# Reading a nanobody interface with a helix-turn-helix domain protein

The target, a helix-turn-helix domain protein: MTIGKRIREVRLQNDMSLRDFAELIEVTDTAVMEWEKGISNIPFVCAIEIADRFDVKLNWLAGLED

The starting binder, a 122-residue nanobody: QVQLQESGGGLVQAGGSLRLSCAAAGRISSSYFMGWFRQAPGKEREFVGTMYLIDGKKYYADSVKGRFIISRDNAKNTVYLQMNSLKPEDTAVYYCAAGDIYSEFLLEIGYWGQGTQVTVSS

Computed backbone of the complex, before any changes:
């Protein structure tokens, strides 16, 4: 599973729209959409924010563990 | 350009402690993070923990949370990793990494040290 697909999984498992998710982590919904589709890479600081706020492992989000 | 050098690795018994140092040379600004990754034999390099230099906020991987503590010495541009209650599964080459928080991407961090071996025997 790609990084983008894992970001999408986190968002959907928390029942959040792109807008609500983006607002929570203080980015644009376009940025989240681009990450999810693999159009752009997620900044390191944003990946940390997602891991911390949603209590997921950064290493899992990065595809480095199952 | 930033150059990173780890030191302090070695052989230690399970339950023991070890402190790693990462000395930075070059231009480090307050907008940087400095952090630690590790790579066990046959595995991918994985995140251990990081510190944001602007405010000292820290983040740790779950596997080390409560056992490892990141600190810094502002006067020397040096970040430390205090590793307590070490387990055999902590055995790895530990790498220091750094970059500007606005310029670095997940899995694409620009500055890395050479690594220091930590071996935890049972």
């Amino acid at each position: 599973m790609t990084i983008g697909k894992r970001i999408r999984e986190v968002r959907l498992q928390n029942d959040m729209s792109l807008r609500d998710f983006a607002e929570l982590i203080e980015v644009t919904d376009t940025a989240v959409m681009e990450w999810e589709k693999g159009i752009s890479n997620i900044p390191f600081v944003c990946a940390i924010e997602i891991a911390d706020r949603f209590d997921v492992k950064l290493n899992w989000l990065a595809g480095l563990e199952d | 350009q930033v150059q990173l050098q780890e030191s302090g690795g070695g052989l230690v018994q399970a339950g023991g402690s070890l402190r790693l140092s990462c000395a930075a040379a070059g231009r480090i600004s307050s907008s940087y993070f400095m952090g630690w990754f590790r790579q066990a034999p046959g595995k991918e390099r994985e995140f251990v923990g990081t510190m944001y230099l602007i405010d000292g906020k820290k983040y740790y991987a779950d596997s080390v949370k409560g056992r490892f503590i990141i600190s810094r010495d502002n006067a020397k541009n040096t970040v430390y990793l205090q590793m307590n209650s070490l387990k055999p599964e902590d055995t790895a080459v530990y790498y220091c990494a750094a970059g500007d928080i606005y310029s670095e991407f997940l899995l694409e961090i620009g500055y890395w040290g050479q690594g220091t071996q930590v071996t935890v025997s049972s």

The site comprised helical target residues, including F44, V45, I48, D52, L58 and A62, and target loop residues such as I42 and L64. The nanobody met this largely hydrophobic surface with its framework and all three binding loops, CDR1 to CDR3.

All complexes described here were models, so every binding outcome was a prediction rather than a measurement. Numbering is sequential along each chain, with no antibody scheme, and residues belong to the binder unless marked as the target's. Each variant was built on and compared with the best design so far, called the parent.

## 1. S31N and E108G

Neither S31 in CDR1 nor E108 in CDR3 touched the target steadily. Predicted affinity rose, and both mutations were carried forward. The new residues made no steady contact either, but L106 gained packing against target L64, while F105 lost its packing against target I42. Glycine's flexibility may have let CDR3 settle differently, although neither mutation was tested alone.

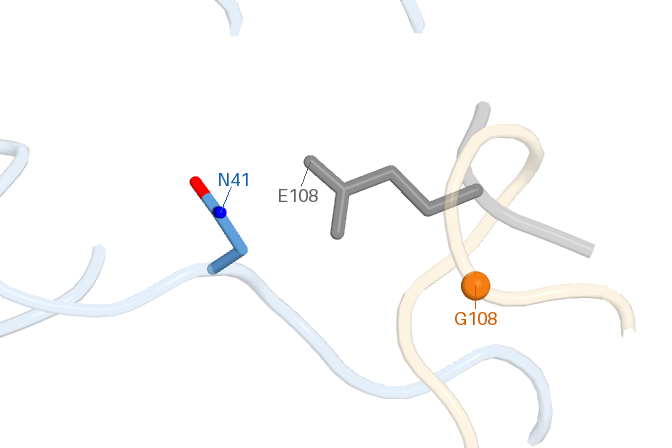
E108G near target N41, with the old side chain in gray, the new residue in orange and the target in blue. Throughout, dashed lines are the polar contacts of just the one model drawn; the description keeps to bonds found in a majority of the models.

## 2. T50M and Y102S

T50 in CDR2 rested against target F44, and Y102 in CDR3 against target V45. The variant was predicted to bind far worse, and no reliable binding arrangement emerged. Methionine may have crowded the target's ring, or serine may have left the valine uncovered.

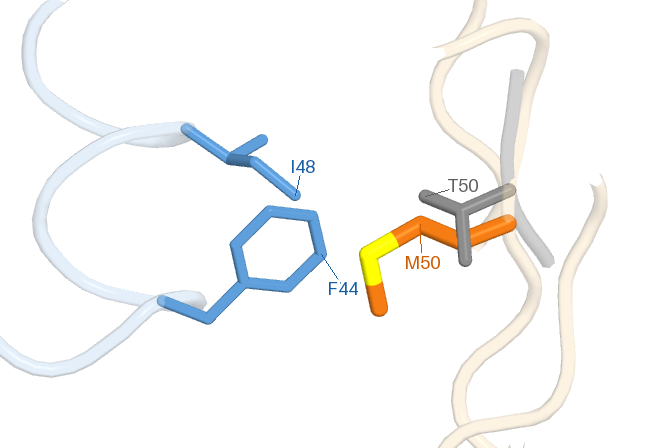
T50M beside target F44 and I48.

## 3. Y102F and F105T

Y102 touched target V45. F105 in CDR3 nestled among target F44, A47, L58 and A62 and shared a backbone hydrogen bond with target I42. Predicted affinity fell sharply, leaving the pose uncertain. Shrinking such a well-surrounded ring seemed a likelier cause than removing a tyrosine hydroxyl, but the effects were not separated.

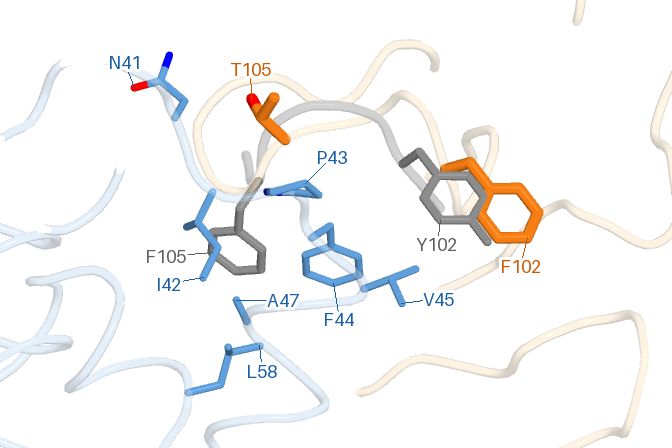
F105T and Y102F with target residues including I42, F44, V45, A47 and L58.

## 4. T50W and Y59I

Within CDR2, T50 met target F44, while Y59 lay against target I48 and D52. This variant greatly underperformed in silico and could not be placed with confidence. Tryptophan plausibly needed more room than threonine had occupied, and isoleucine lacked tyrosine's reach and flat face.

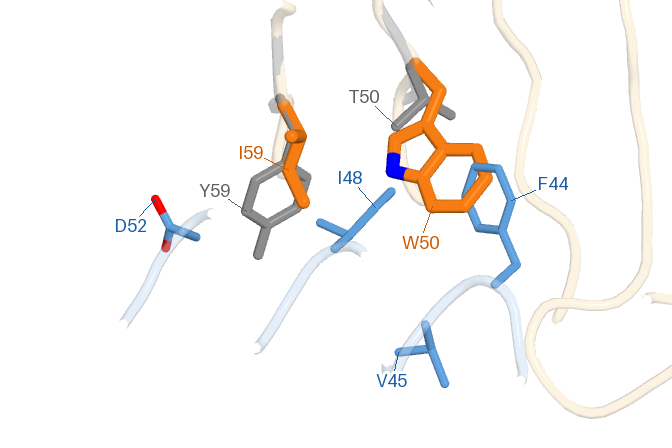
T50W and Y59I laid onto the parent's pose, with target F44, V45, I48 and D52.

## 5. S103T and I109V

Both CDR3 residues engaged target F44, S103 through a backbone hydrogen bond and I109 through packing. Predicted affinity fell. T103 kept the bond, but V109 had no steady contact. Valine is one carbon smaller than isoleucine and may have fallen short of the ring, though a cost from threonine's branching could not be excluded.

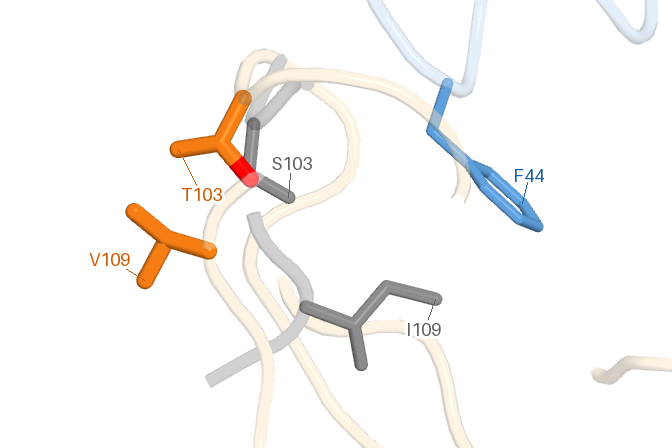
S103T and I109V around target F44.

## 6. F33D and E104L

F33 in CDR1 leaned on target F44, and E104 in CDR3 both touched and hydrogen-bonded to target N41. Predicted binding was much worse, with no dependable pose. Aspartate would have put a charge beside a nonpolar ring, where shedding water is costly, and leucine's side chain could offer no hydrogen bond.

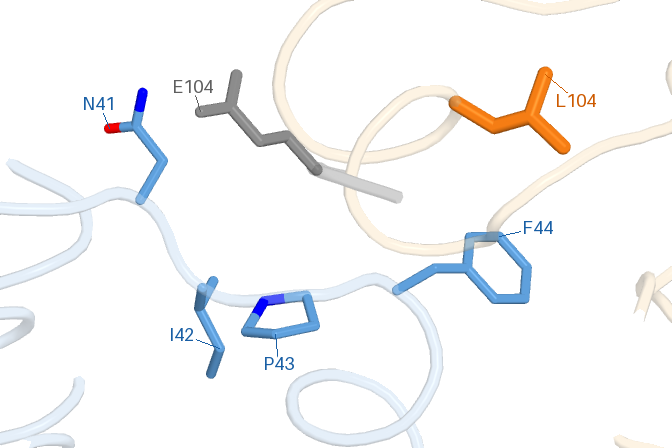
E104L laid onto the parent's pose, beside target N41 to F44.

## 7. Y52L and Y59N

Y52 in CDR2 covered target F44 and V45, and Y59 covered target I48 and D52. The variant underperformed in silico. L52 made no steady contact, and N59 retained only target I48. Elsewhere, binder K57 formed a salt bridge with target E49, F105 regained packing against target I42, and L106 shifted from target L64 to target A62. These gains apparently did not repay the loss of the aromatic surfaces.

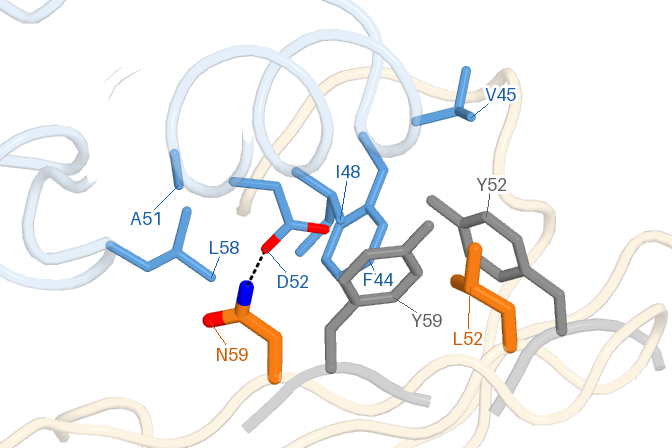
Y59N and Y52L with target residues including F44, V45, I48 and D52.

## 8. Y52F and E104S

Y52 lay on target F44 and V45, while E104 hydrogen-bonded to target N41. Predicted affinity was essentially unchanged, and the parent was kept. F52 preserved the tyrosine's contacts and added target I48. S104 only grazed target N41 to F44, and L106 lost target L64. Neither the tyrosine hydroxyl nor the glutamate appeared indispensable, although a gain at one position could have hidden a loss at the other.

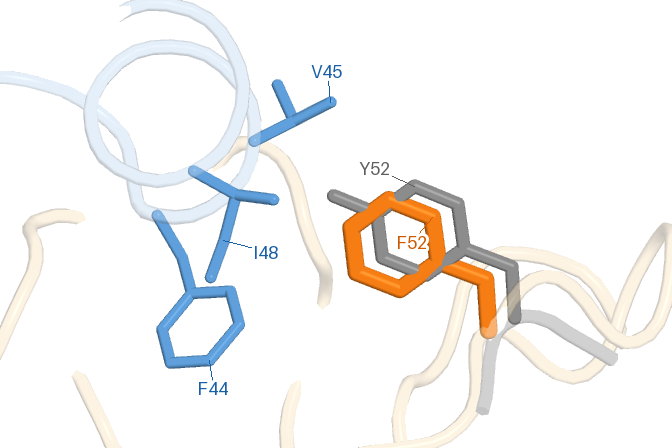
Y52F beside target F44, V45 and I48.

## 9. I101M and E104Y

I101 in CDR3 held target V45 through packing and a backbone hydrogen bond, and E104 engaged target N41. A large fall in predicted affinity followed, without a trustworthy complex. Flexible methionine may have supported the backbone pairing less well, or tyrosine may have been too bulky beside the target loop.

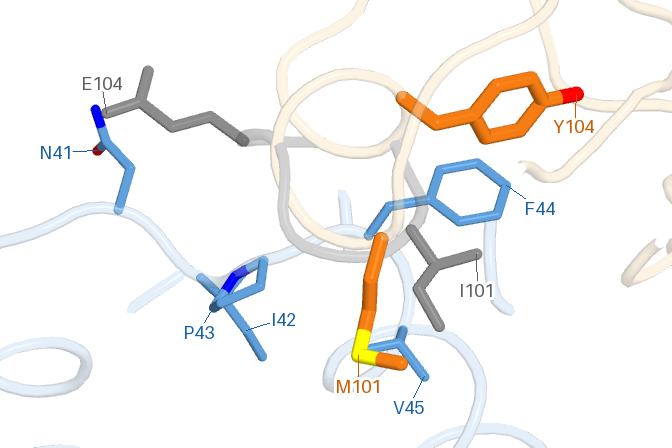
I101M and E104Y laid onto the parent's pose, with target N41 to V45.

## 10. Y52L and D55N

Y52 contacted target F44 and V45, whereas D55 in CDR2 had no steady partner. The variant was predicted to bind worse. L52 merely brushed target I48, N55 stayed out of contact, and I109 lost target F44. Together with variant 7, this suggested that leucine, though hydrophobic, could not reproduce the packing of a flat ring.

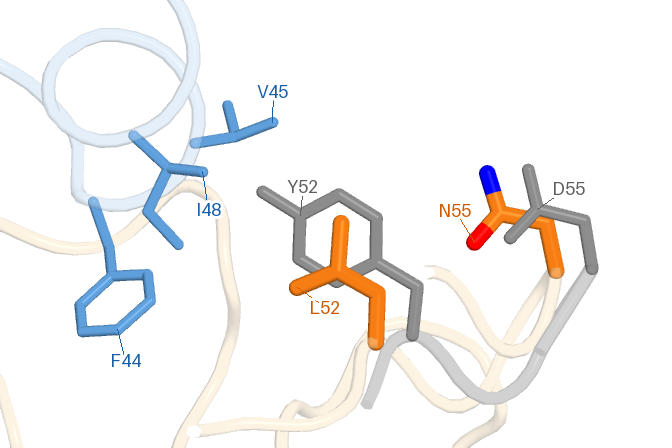
Y52L and D55N with target F44, V45 and I48.

## 11. F33T and Y52L

F33 and Y52 both bordered target F44, with Y52 also reaching target V45. Predicted affinity fell steeply, and the binding mode was unresolved. The other Y52L variants had suffered less, hinting that removing a second ring from around target F44 added to the damage.

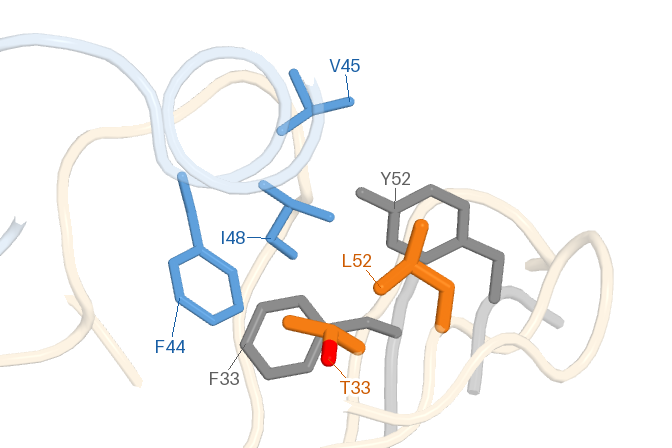
Y52L and F33T near target F44, V45 and I48.

## 12. T50L and Y52W

T50 touched target F44, and Y52 spanned target F44 and V45. The pair underperformed by a wide margin in silico and gave no convincing pose. Both mutations added bulk beside the same target ring, so overcrowding was a plausible cause, even with position 52 still aromatic.

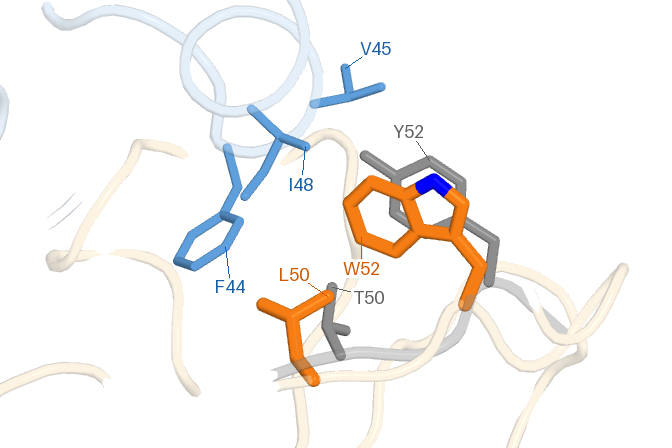
Y52W and T50L beside target F44, V45 and I48.

## 13. F33S and Y59S

F33 sat against target F44, and Y59 against target I48 and D52. The variant was predicted to bind much worse, and its placement was unclear. Small, polar serines probably left too little surface to cover the target's hydrophobic side chains.

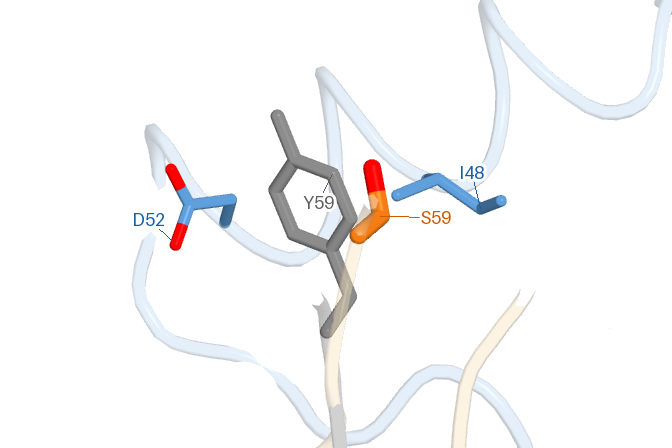
Y59S with target I48 and D52.

## 14. Y59R and Y102L

Y59 met target I48 and D52, and Y102 met target V45. Predicted affinity fell far below the parent's, and no contacts could be assigned reliably. Arginine could in principle pair with target D52, but any such benefit seemed outweighed by the loss of one or both rings.

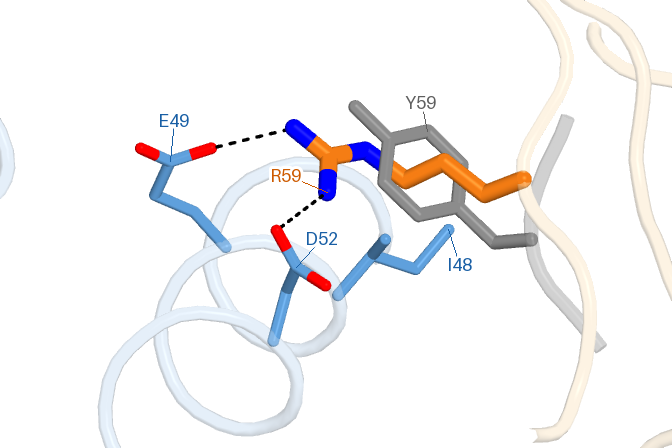
Y59R near target I48, E49 and D52.

## 15. Y32W and L107N

Y32 in CDR1 and L107 in CDR3 both lacked steady target contacts. The variant strongly outperformed in silico and became the parent, retaining S31N and E108G. Neither new residue engaged the target steadily, and binder D62 lost its packing against target K57, so the contacts did not explain the gain. Better support for the loop conformations was one possibility.

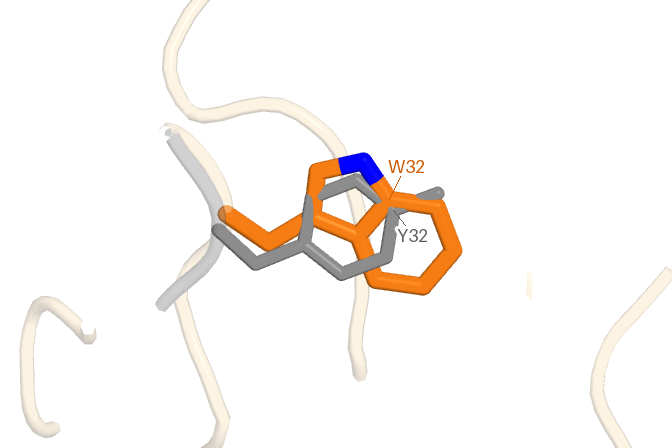
Y32W, with no target residue close enough to be drawn.

## 16. T50F and E104I

In the new parent, T50 still touched target F44, and E104 still hydrogen-bonded to target N41. Predicted binding was far worse, with no well-defined complex. Like the other large replacements for T50, phenylalanine may not have fitted, while isoleucine removed a polar partner for the target loop.

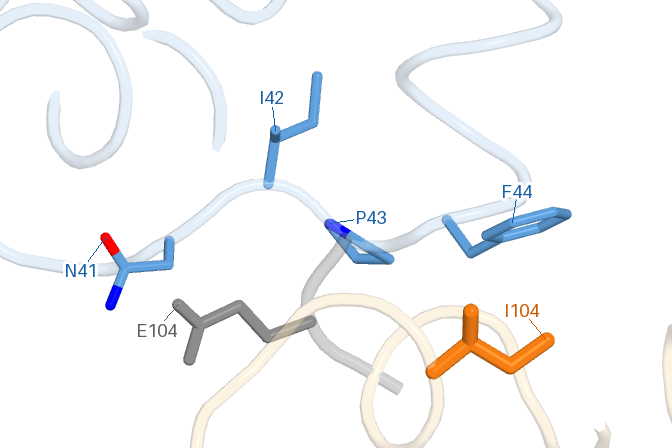
E104I laid onto the parent's pose, beside target N41 to F44.

## 17. Y52I and E104Q

Y52 now reached target F44, V45 and I48, while E104 engaged target N41. Predicted affinity fell heavily, and the pose was left in doubt. Glutamine preserved glutamate's size and could still hydrogen-bond, making the lost ring the likelier cause, although the lost charge may also have mattered.

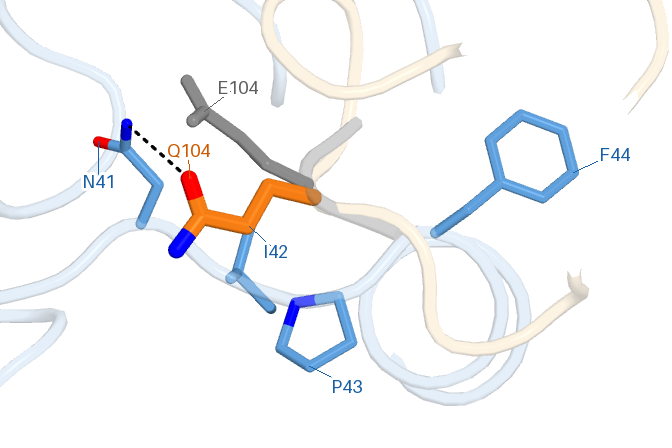
E104Q with target N41, I42, P43 and F44.

## 18. I101W and S103V

I101 and S103 made backbone hydrogen bonds with target V45 and F44, respectively, and I101 also rested on that valine. The variant fell far short of the parent in silico and yielded no credible pose. Backbone pairing requires a close approach, which tryptophan's bulk or valine's branching may have obstructed.

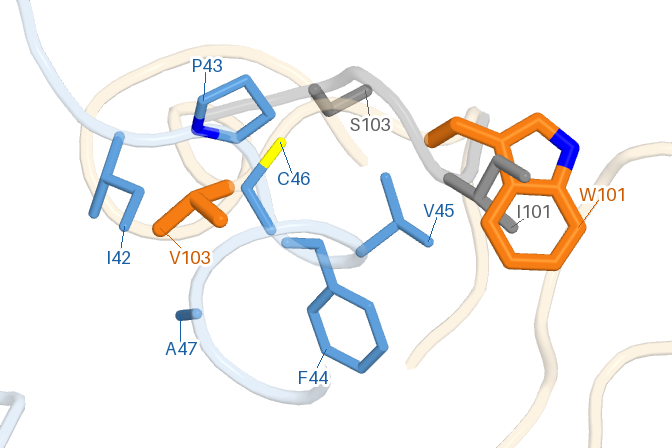
S103V and I101W laid onto the parent's pose, with target I42 to A47.

## 19. E104N and L106I

E104 hydrogen-bonded to target N41, and L106 lay against target L64. The variant was predicted to bind far worse. N104 touched target N41 without the bond, and I106 met target A62 instead of target L64. Y52 lost target F44, while binder D62 regained target K57. Because variant 8 had tolerated losing both the bond and target L64, disturbed packing around target F44 may have mattered more.

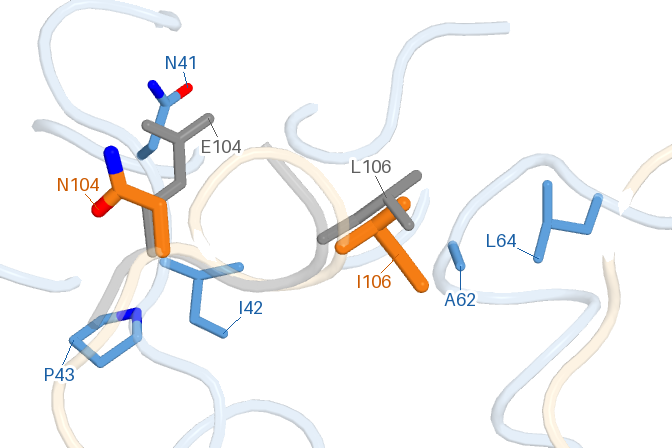
E104N and L106I with target N41, I42, P43, A62 and L64.

## The final design and what the target wants

The best design was variant 15, which carried S31N, Y32W, L107N and E108G: QVQLQESGGGLVQAGGSLRLSCAAAGRISSNWFMGWFRQAPGKEREFVGTMYLIDGKKYYADSVKGRFIISRDNAKNTVYLQMNSLKPEDTAVYYCAAGDIYSEFLNGIGYWGQGTQVTVSS

It was predicted to bind far better than the starting nanobody, with moderate confidence in its modelled interface.

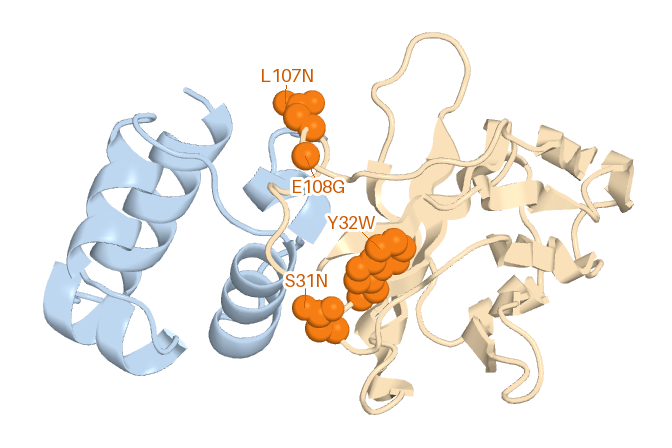
The final complex, with the target in pale blue, the binder in pale orange and side chains that differ from the start as orange spheres.

The predictions favored a close-fitting hydrophobic enclosure for target F44, supplied by binder F33, F37, T50, Y52, F105 and I109. Beside it, Y102 covered target V45, Y59 covered target I48 and D52, and L106 met target L64. The backbones of I101, S103 and F105 paired with target V45, F44 and I42, while framework F47 engaged target L58 and N59.

Since mutations came in pairs, the preferences at single positions remained inferences. The favored pattern kept aromatic rings at binder positions 33, 59, 102 and 105, tyrosine or phenylalanine at 52, small residues at 50 and 103, and isoleucine at 101 and 109. At 104 it kept glutamate, with serine tolerated alongside Y52F.

The changes to avoid, by these predictions, were stripping rings from the hydrophobic patch, enlarging T50 and adding bulk along the paired CDR3 backbone. Predicted affinity rose only when the contacting residues were preserved and nearby loop positions without steady target contacts were changed.